Biochemist: A helical glutamate, held by both an arginine and a tyrosine of the antibody, marks this site on the delta (OSCP) subunit of the H+-transporting two-sector ATPase from Verrucomicrobiota.

The target is: MNADQKINQFAKKLVELSKEDGLIAEAKVQEVLAALKQSSVRYPARTLKAYLRLIRRALAEQTAVVATPGALSADALTAIEANFSKLYDRPIQAVTETDTSLIAGVRVRVGDDLYDASVAGRLERLAQSVN

The starting antibody Fv is: VH: QITLKESGPTLVKPTQTLTLTCTFSGFSLSTIGVEVSWIRQPPGKALEWLASINWNGREYNNPSLKSRLTVTKDTSKNQVVLTMTNMDPVDTATYYCARNGAGGGKQGTFSIWGQGTLVTVSS VL: DIQMTQSPSSLSTSVGDRVTITCRASQDIGKFLAWYQQKPGKAPKLLIYAASSLQSGVASRFSGSGSGTDFTFTISSLQPEDVATYFCQQYLPGSGTFGQGTKLEIK

Computed backbone of the complex, before any changes:
């Protein structure tokens, strides 16, 4: 196993230590960062870079990135948060980005999952009908 | 180490605007996932969530009170301010500020509370 | 609007007894339910989040269960210091509705 593979495996273990109930917890991340600062790891800068990259990926699983050609209302964002939180059975927070290449509609990304406006609308109606 | 404290008037006349300040220490409202909320409790009655503001500046308001509430933040002063218009005697309550639970499925819960401040609304 | 109906509204029982409190949501809230304890003159204390997860520093005699619309809070063996009012809270984003509370007393 080469150094990159060893660094990546160690960083994955650090990410697991950063979780509470399967979700990234800020307090745990701060504890890991403090311990890493005081440790004698072989490649400290590369290890930190790998850890932070993996943390950002894990946080993306807890985030709905909502792309629109214009602004969404606060109520629409809140509805997206509630519906996706129920869909994923975990807290999902929505953030917006403007994508001027979209002519109409809404695109939502959660981690590696991508939803268009019709998919988001169908999922919302399905989630409401499945009690 | 984390503390929150409510400050503002304890007596307000009907129709006046209430302004309450939550001053906190031991955390920053610029930290991802952090949210500060206002909750009230009339004497002997249930808790009622009023409003929240998160690290990203997003405001959430109780729909039944939405037109009366504004919540703002000053991250450099570690403060969150609640403004509630057109006060009425039924708004007499203890007002709390609280911080959410960070991660782990605690988003939207209130894990750390201030001591509360009683606000009386009377003519 | 999501309404939370909590029962019973009051309960009087003996030290060592098992206590059960229920909470019903007017619509499916998944597992987004918390339980709080409030002693007179004090701010509420979070006990349970995500329907069944115990908050750090909370005694193991407290537990929660349920999902969807029906939720249960249990104290396995009542202690004198558990005299308080208990509240459920649904916490889907954009709302934060509390139950009306259950006042727990010792006979």
């Amino acid at each position: 196993m080469n150094a990159d593979q060893k660094i990546n495996q160690f960083a994955k273990k650090l990410v697991e230590l950063s979780k509470e109930d399967g979700l990234i917890a800020e307090a745990k991340v701060q504890e890991v960062l403090a311990a890493l600062k005081q440790s004698s790891v072989r490649y400290p800068a590369r290890t930190l870079k790998a850890y932070l990259r993996l943390i950002r990926r894990a946080l993306a699983e807890q985030t709905a990135v909502v792309a629109t050609p214009g602004a969404l209302s606060a109520d629409a964002l809140t509805a997206i948060e509630a519906n996706f939180s129920k869909l994923y059975d975990r807290p999902i927070q929505a953030v917006t980005e403007t994508d001027t290449s979209l002519i109409a509609g809404v695109r939502v990304r959660v981690g590696d999952d991508l939803y268009d406006a019709s998919v988001a609308g169908r999922l919302e109606r399905l989630a409401q009908s499945v009690n | 180490q984390i503390t929150l404290k409510e400050s503002g008037p304890t007596l307000v006349k009907p129709t006046q605007t209430l302004t309450l300040t939550c001053t906190f220490s031991g955390f920053s409202l610029s930290t991802i996932g952090v949210e500060v909320s206002w909750i009230r409790q009339p004497p002997g009655k249930a808790l009622e969530w009023l409003a929240s503001i998160n690290w990203n500046g997003r405001e959430y308001n109780n729909p039944s009170l939405k037109s009366r509430l504004t919540v703002t933040k000053d991250t450099s002063k570690n403060q969150v301010v609640l403004t509630m218009t057109n006060m009425d005697p039924v708004d007499t309550a203890t007002y709390y500020c609280a911080r959410n639970g960070a991660g782990g499925g605690k988003q939207g819960t209130f894990s750390i509370w201030g001591q509360g401040t009683l606000v009386t609304v009377s003519s | 609007d999501i309404q939370m109906t909590q029962s019973p509204s009051s309960l009087s029982t003996s030290v060592g007894d098992r206590v059960t409190i229920t909470c019903r949501a007017s619509q499916d809230i998944g597992k987004f339910l918390a339980w709080y304890q409030q002693k007179p003159g004090k701010a509420p204390k979070l006990l349970i989040y995500a329907a069944s997860s115990l908050q750090s520093g909370v005694a193991s005699r407290f537990s929660g269960s349920g999902s969807g619309t029906d939720f249960t809070f249990t104290i396995s063996s009542l202690q004198p210091e558990d005299v308080a009012t208990y509240f459920c809270q649904q916490y889907l984003p954009g709302s934060g509705t509390f139950g009306q509370g259950t006042k727990l007393e010792i006979k």

How should I read the results?

Structural biologist: Every structure and effect here comes from computation on the interface, with no experiment behind it. Antibody residues are labelled heavy or light, numbered sequentially along each chain; unlabelled residues are the target's. Each step mutates the reference, the best design so far.

Biochemist: What do heavy G104N and light D28H do?

Structural biologist: They make binding far less likely, by the model. Heavy Gly104 grazes Glu20, Leu23 and Ile24, and light Asp28 grazes Lys86. The variant has no reliable placement, so crowding at the glycine is only a guess.

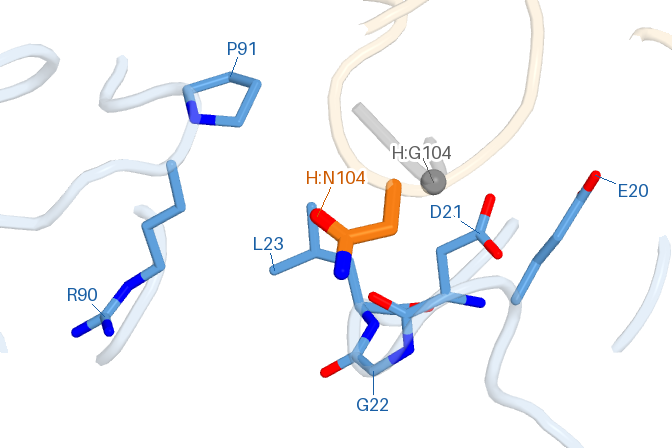
Heavy G104N, with the old residue gray, the new one orange, and target residues including Glu20, Leu23 and Pro91 blue. Each close-up shows one of several predicted models, with close polar atoms joined by dashes; the text counts only contacts that most of the models share.

Biochemist: And heavy R58K with heavy Y60T?

Structural biologist: The model rates that far less likely to bind. Heavy Arg58 lies against Leu77, hydrogen-bonds to Thr78 and forms a salt bridge with that glutamate, Glu81, which heavy Tyr60 also hydrogen-bonds. No convincing complex emerges. Lysine keeps the charge, but the pair probably lacks the reach and geometry for this network.

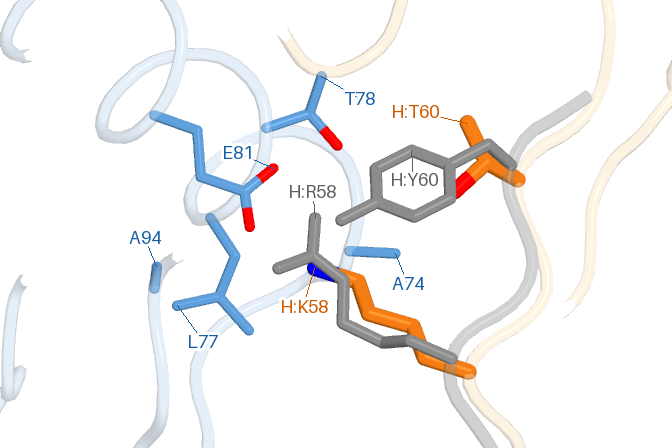
Heavy R58K and Y60T with target Leu77, Thr78 and Glu81.

Biochemist: What about heavy G33Y, R58N and G104N?

Structural biologist: Predicted binding is much less likely, and the arrangement is unresolved. Heavy Gly33, which skims Gln93, and heavy Gly104 both gain side chains, while asparagine cannot supply heavy Arg58's salt bridge. Any of these could contribute.

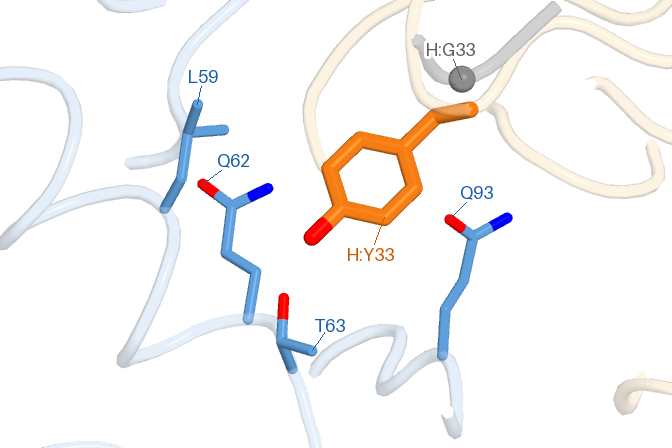
Heavy G33Y with target Leu59, Gln62 and Gln93.

Biochemist: How do heavy I32L, W55G and G105R fare?

Structural biologist: That design is more likely to bind, by the model, and becomes the reference. Heavy Leu32 rests against Glu26, which isoleucine hardly reaches. Where heavy Gly105 only brushes Leu23 and Pro91, arginine lies against Asp21 and Leu23 and hydrogen-bonds to the Asp89 backbone. A long, positive side chain plausibly suits these acidic loops. Heavy Gly55 gives up the tryptophan's contact with Gln93. No single mutation can take the credit.

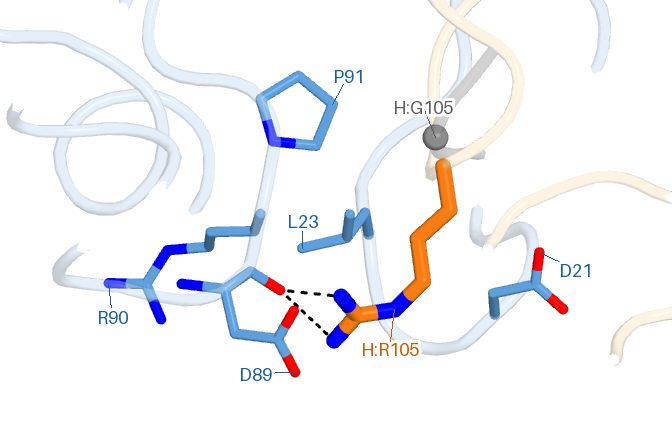
Heavy G105R with target Asp21, Leu23 and Asp89.

Biochemist: From there, heavy G103I and K106N?

Structural biologist: The modelled chance of binding drops sharply, leaving no dependable pose. Asparagine removes the charge that heavy Lys106 pairs with Glu20, and a branched isoleucine may not fit where heavy Gly103 skirts Ile24 and Ala25.

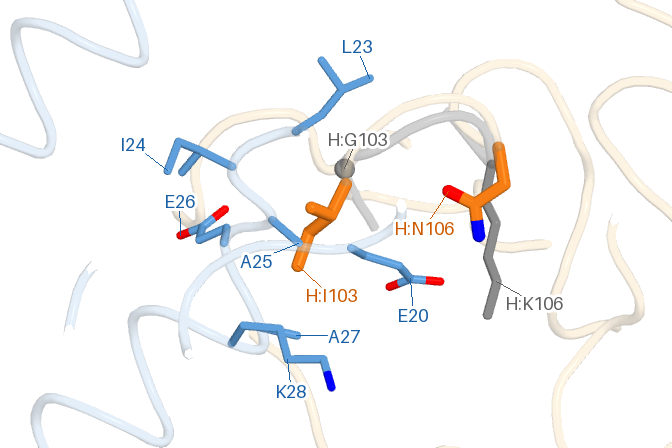
Heavy G103I and K106N with target Glu20, Ile24 and Ala25.

Biochemist: What of heavy G33H and R58Q with light Y49R?

Structural biologist: It is less likely to bind, by the model. Heavy His33 leans on Glu26, replacing the glycine's backbone hydrogen bond, and light Arg49 trades the tyrosine's hydrogen bond to Asp21 for a salt bridge. The antibody shifts, and heavy Arg99 pairs with Glu20. But heavy Gln58 has no lasting contact, and heavy Tyr60 loses Thr78 and Glu81. The gains apparently cannot offset releasing that helix.

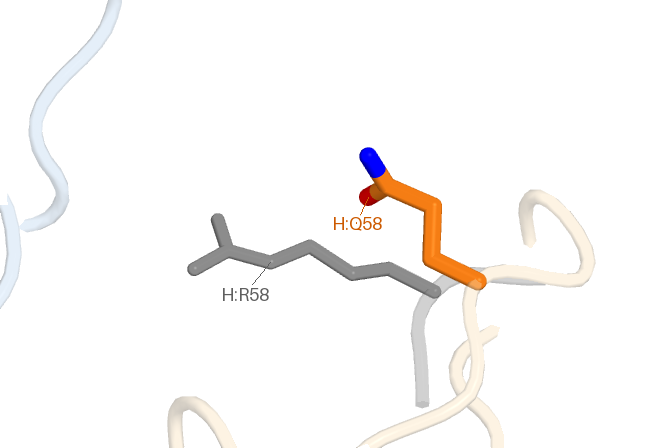
Heavy R58Q, with no target residue near enough to draw.

Biochemist: And light F32S with light L92W?

Structural biologist: Binding becomes far less likely in the model, which cannot place the variant with confidence. Light Phe32 covers Ser85, Arg90 and Pro91, probably too broad a surface for serine. Tryptophan may also be too bulky where light Leu92 meets Lys86.

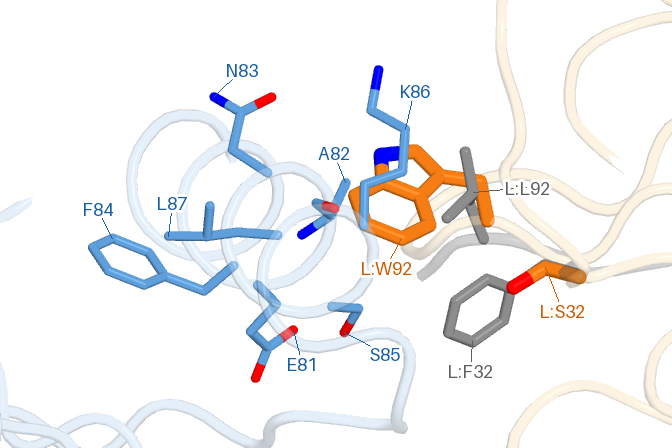
Light F32S and L92W with target Ala82, Ser85 and Lys86.

Biochemist: Suppose the step is heavy G104W with light F32Q?

Structural biologist: That too is predicted far less likely to bind, without a clear pose. Glutamine removes the aromatic face of light Phe32, while tryptophan may crowd the spot where heavy Gly104 approaches Leu23 and Pro91.

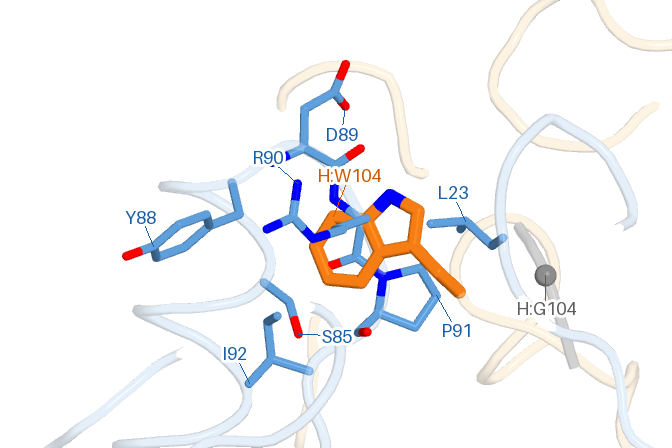
Heavy G104W with target Leu23, Arg90 and Pro91.

Biochemist: How about heavy R58N with light D28Q and G30Q?

Structural biologist: By the model, it is much less likely to bind. Light Asp28 has a backbone hydrogen bond with Lys86, which light Gly30 just touches. The new contacts are uncertain, but losing heavy Arg58's bridge to Glu81 is a plausible cause.

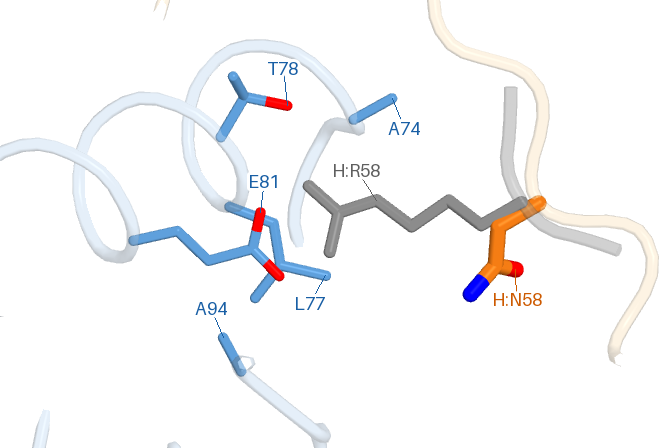
Heavy R58N with target Leu77, Thr78 and Glu81.

Biochemist: What happens with heavy G104F and light Y49R?

Structural biologist: The computed likelihood of binding falls steeply. Heavy Phe104 reaches Leu59 and makes a backbone hydrogen bond with Gln93, while light Arg49 forms a salt bridge with Asp21. However, heavy Lys106 loses Glu20 and heavy Gln107 loses Pro91, suggesting that accommodating the ring disturbs the rest of CDR-H3.

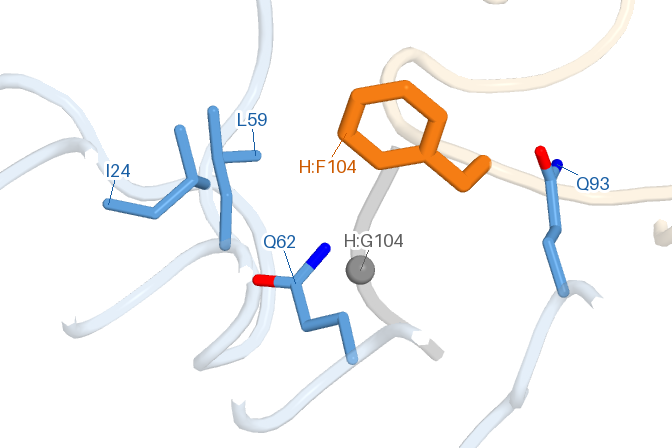
Heavy G104F with target Ile24, Leu59 and Gln93.

Biochemist: And heavy G104F paired with heavy T31N?

Structural biologist: Again the model finds binding far less likely, and offers no trustworthy complex. Heavy Thr31 only brushes Glu26 and Gln30, so replacing the glycine is the stronger suspect.

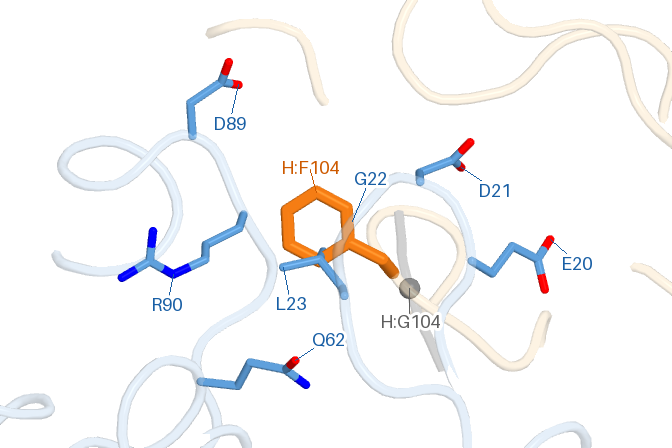
Heavy G104F with target Glu20, Leu23 and Asp89.

Biochemist: What comes of heavy Q107K and light S95N?

Structural biologist: The model makes this more likely to bind, so both join the reference. Heavy Lys107 sits against Pro91 as the glutamine does, and light residue 95 has no persistent contact either way. The contacts don't explain the gain, though extra positive charge may suit this acidic site.

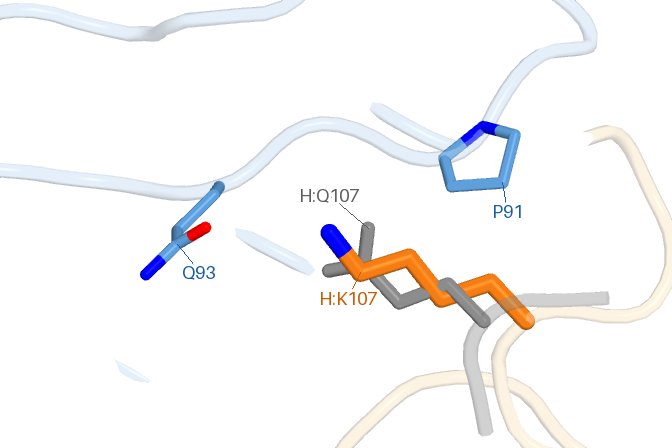
Heavy Q107K with target Pro91 and Gln93.

Biochemist: Then light Y49F and G94T?

Structural biologist: Those leave it far less likely to bind, by the model. Before and after, these positions merely graze Asp21 and Thr78, respectively. Elsewhere, light Leu92 gains packing, but heavy Leu32 and Gly33 lose backbone hydrogen bonds with Gln30 and Glu26, and heavy Tyr60 leaves Thr78. The harm looks indirect.

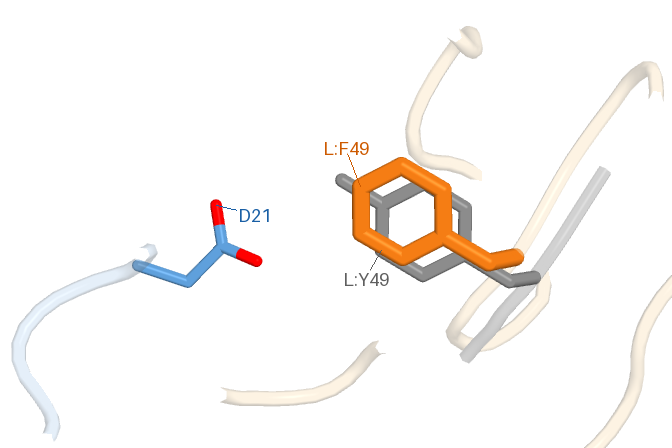
Light Y49F with target Asp21.

Biochemist: What about heavy Y60R and G104F?

Structural biologist: Binding is predicted to be much less likely, with no settled pose. Arginine could in principle pair with Glu81, but it replaces the ring of heavy Tyr60, which rests on both Thr78 and Glu81. Enlarging heavy Gly104 again confounds the reading.

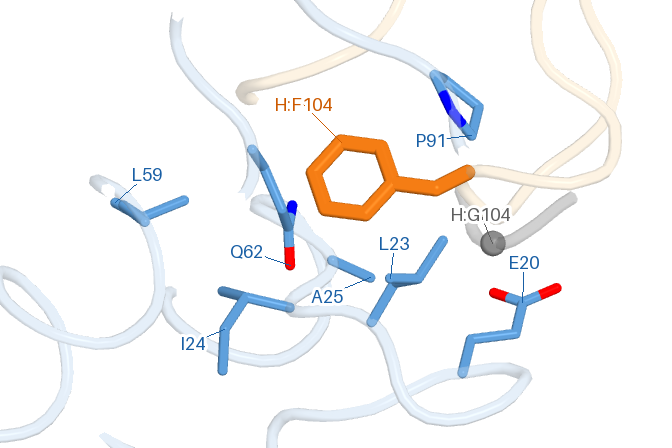
Heavy G104F with target Leu23, Leu59 and Pro91.

Biochemist: And heavy E35R and N100L with light Y91L?

Structural biologist: That combination is far less likely to bind, the model says, and its placement is uncertain. None of the original residues holds the target steadily, so they may instead support the binding loops.

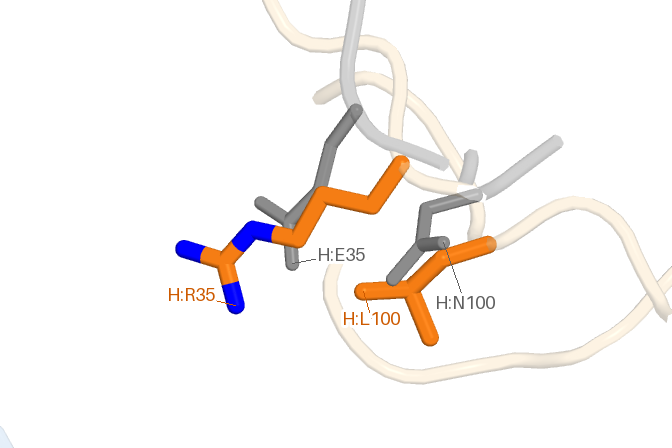
Heavy E35R and N100L, with no target residue near enough to draw.

Biochemist: How do heavy A102L and F110T turn out?

Structural biologist: Binding is more likely, by the model, and both enter the reference. Heavy Leu102 just reaches Ala27, whereas alanine has no stable contact; heavy residue 110 has none either way. Heavy Thr31 settles against Ala27, while heavy Gly33 loses its bond to Glu26 and heavy Arg105 leaves Leu23. The loops may adjust favorably, but the contacts give no clear reason.

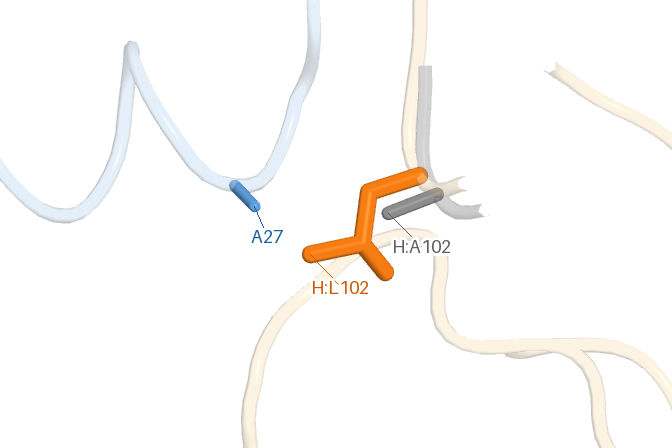
Heavy A102L with target Ala27.

Biochemist: What do heavy R58F and Y60H do alongside light I29W?

Structural biologist: They make modelled binding far less likely, and no credible pose results. Phenylalanine cannot reproduce heavy Arg58's polar bonds, histidine may fall short of Glu81, and tryptophan adds bulk where light Ile29 skims Lys86.

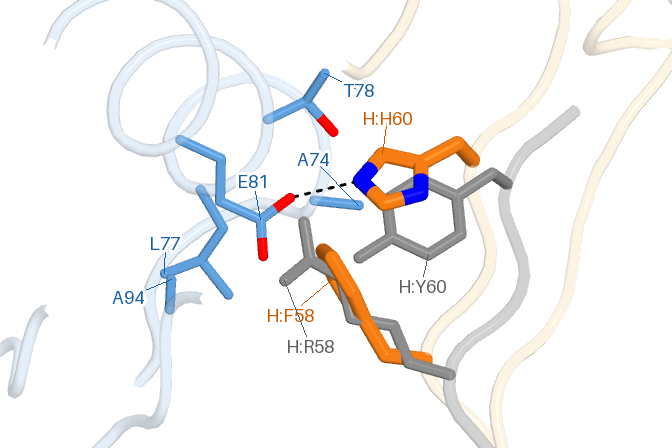
Heavy R58F and Y60H with target Leu77, Thr78 and Glu81.

Biochemist: Which design comes out best?

Structural biologist: The one carrying heavy I32L, W55G, A102L, G105R, Q107K and F110T with light S95N. By the model, it is far more likely to bind than the start, and its interface is confidently predicted.

Its sequence is: VH: QITLKESGPTLVKPTQTLTLTCTFSGFSLSTLGVEVSWIRQPPGKALEWLASINGNGREYNNPSLKSRLTVTKDTSKNQVVLTMTNMDPVDTATYYCARNGLGGRKKGTTSIWGQGTLVTVSS VL: DIQMTQSPSSLSTSVGDRVTITCRASQDIGKFLAWYQQKPGKAPKLLIYAASSLQSGVASRFSGSGSGTDFTFTISSLQPEDVATYFCQQYLPGNGTFGQGTKLEIK

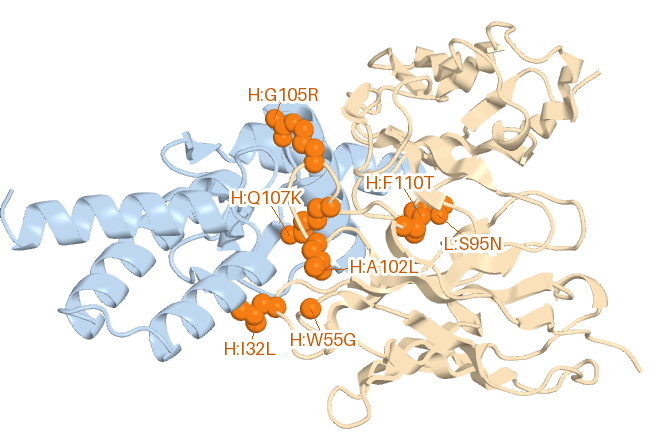
The whole final complex, with the target pale blue, the antibody pale orange and side chains that differ from the start as orange spheres.

Biochemist: So what does this target want from a binder?

Structural biologist: The predictions favor long, positive side chains facing its acidic patches: heavy Arg58 at Glu81, supported by heavy Tyr60's ring and hydroxyl; heavy Lys66 at Asp75; and heavy Arg105 making backbone-mediated hydrogen bonds with Asp21 and Asp89. Heavy Lys107 lies on Pro91 and, in this design, hydrogen-bonds to Gln93. For packing, they favor aromatic light Phe32 over Ser85, Arg90 and Pro91, compact light Pro93 against Glu81 and Ala82, and aliphatic heavy Leu32 against Glu26 and Gln30.

Because the mutations come in groups, each individual preference is an inference. Still, the predictions favor keeping glycine at heavy 104, and they disfavor replacing heavy Arg58, heavy Tyr60 or light Phe32, or adding contacts elsewhere at the expense of the hold on Glu81.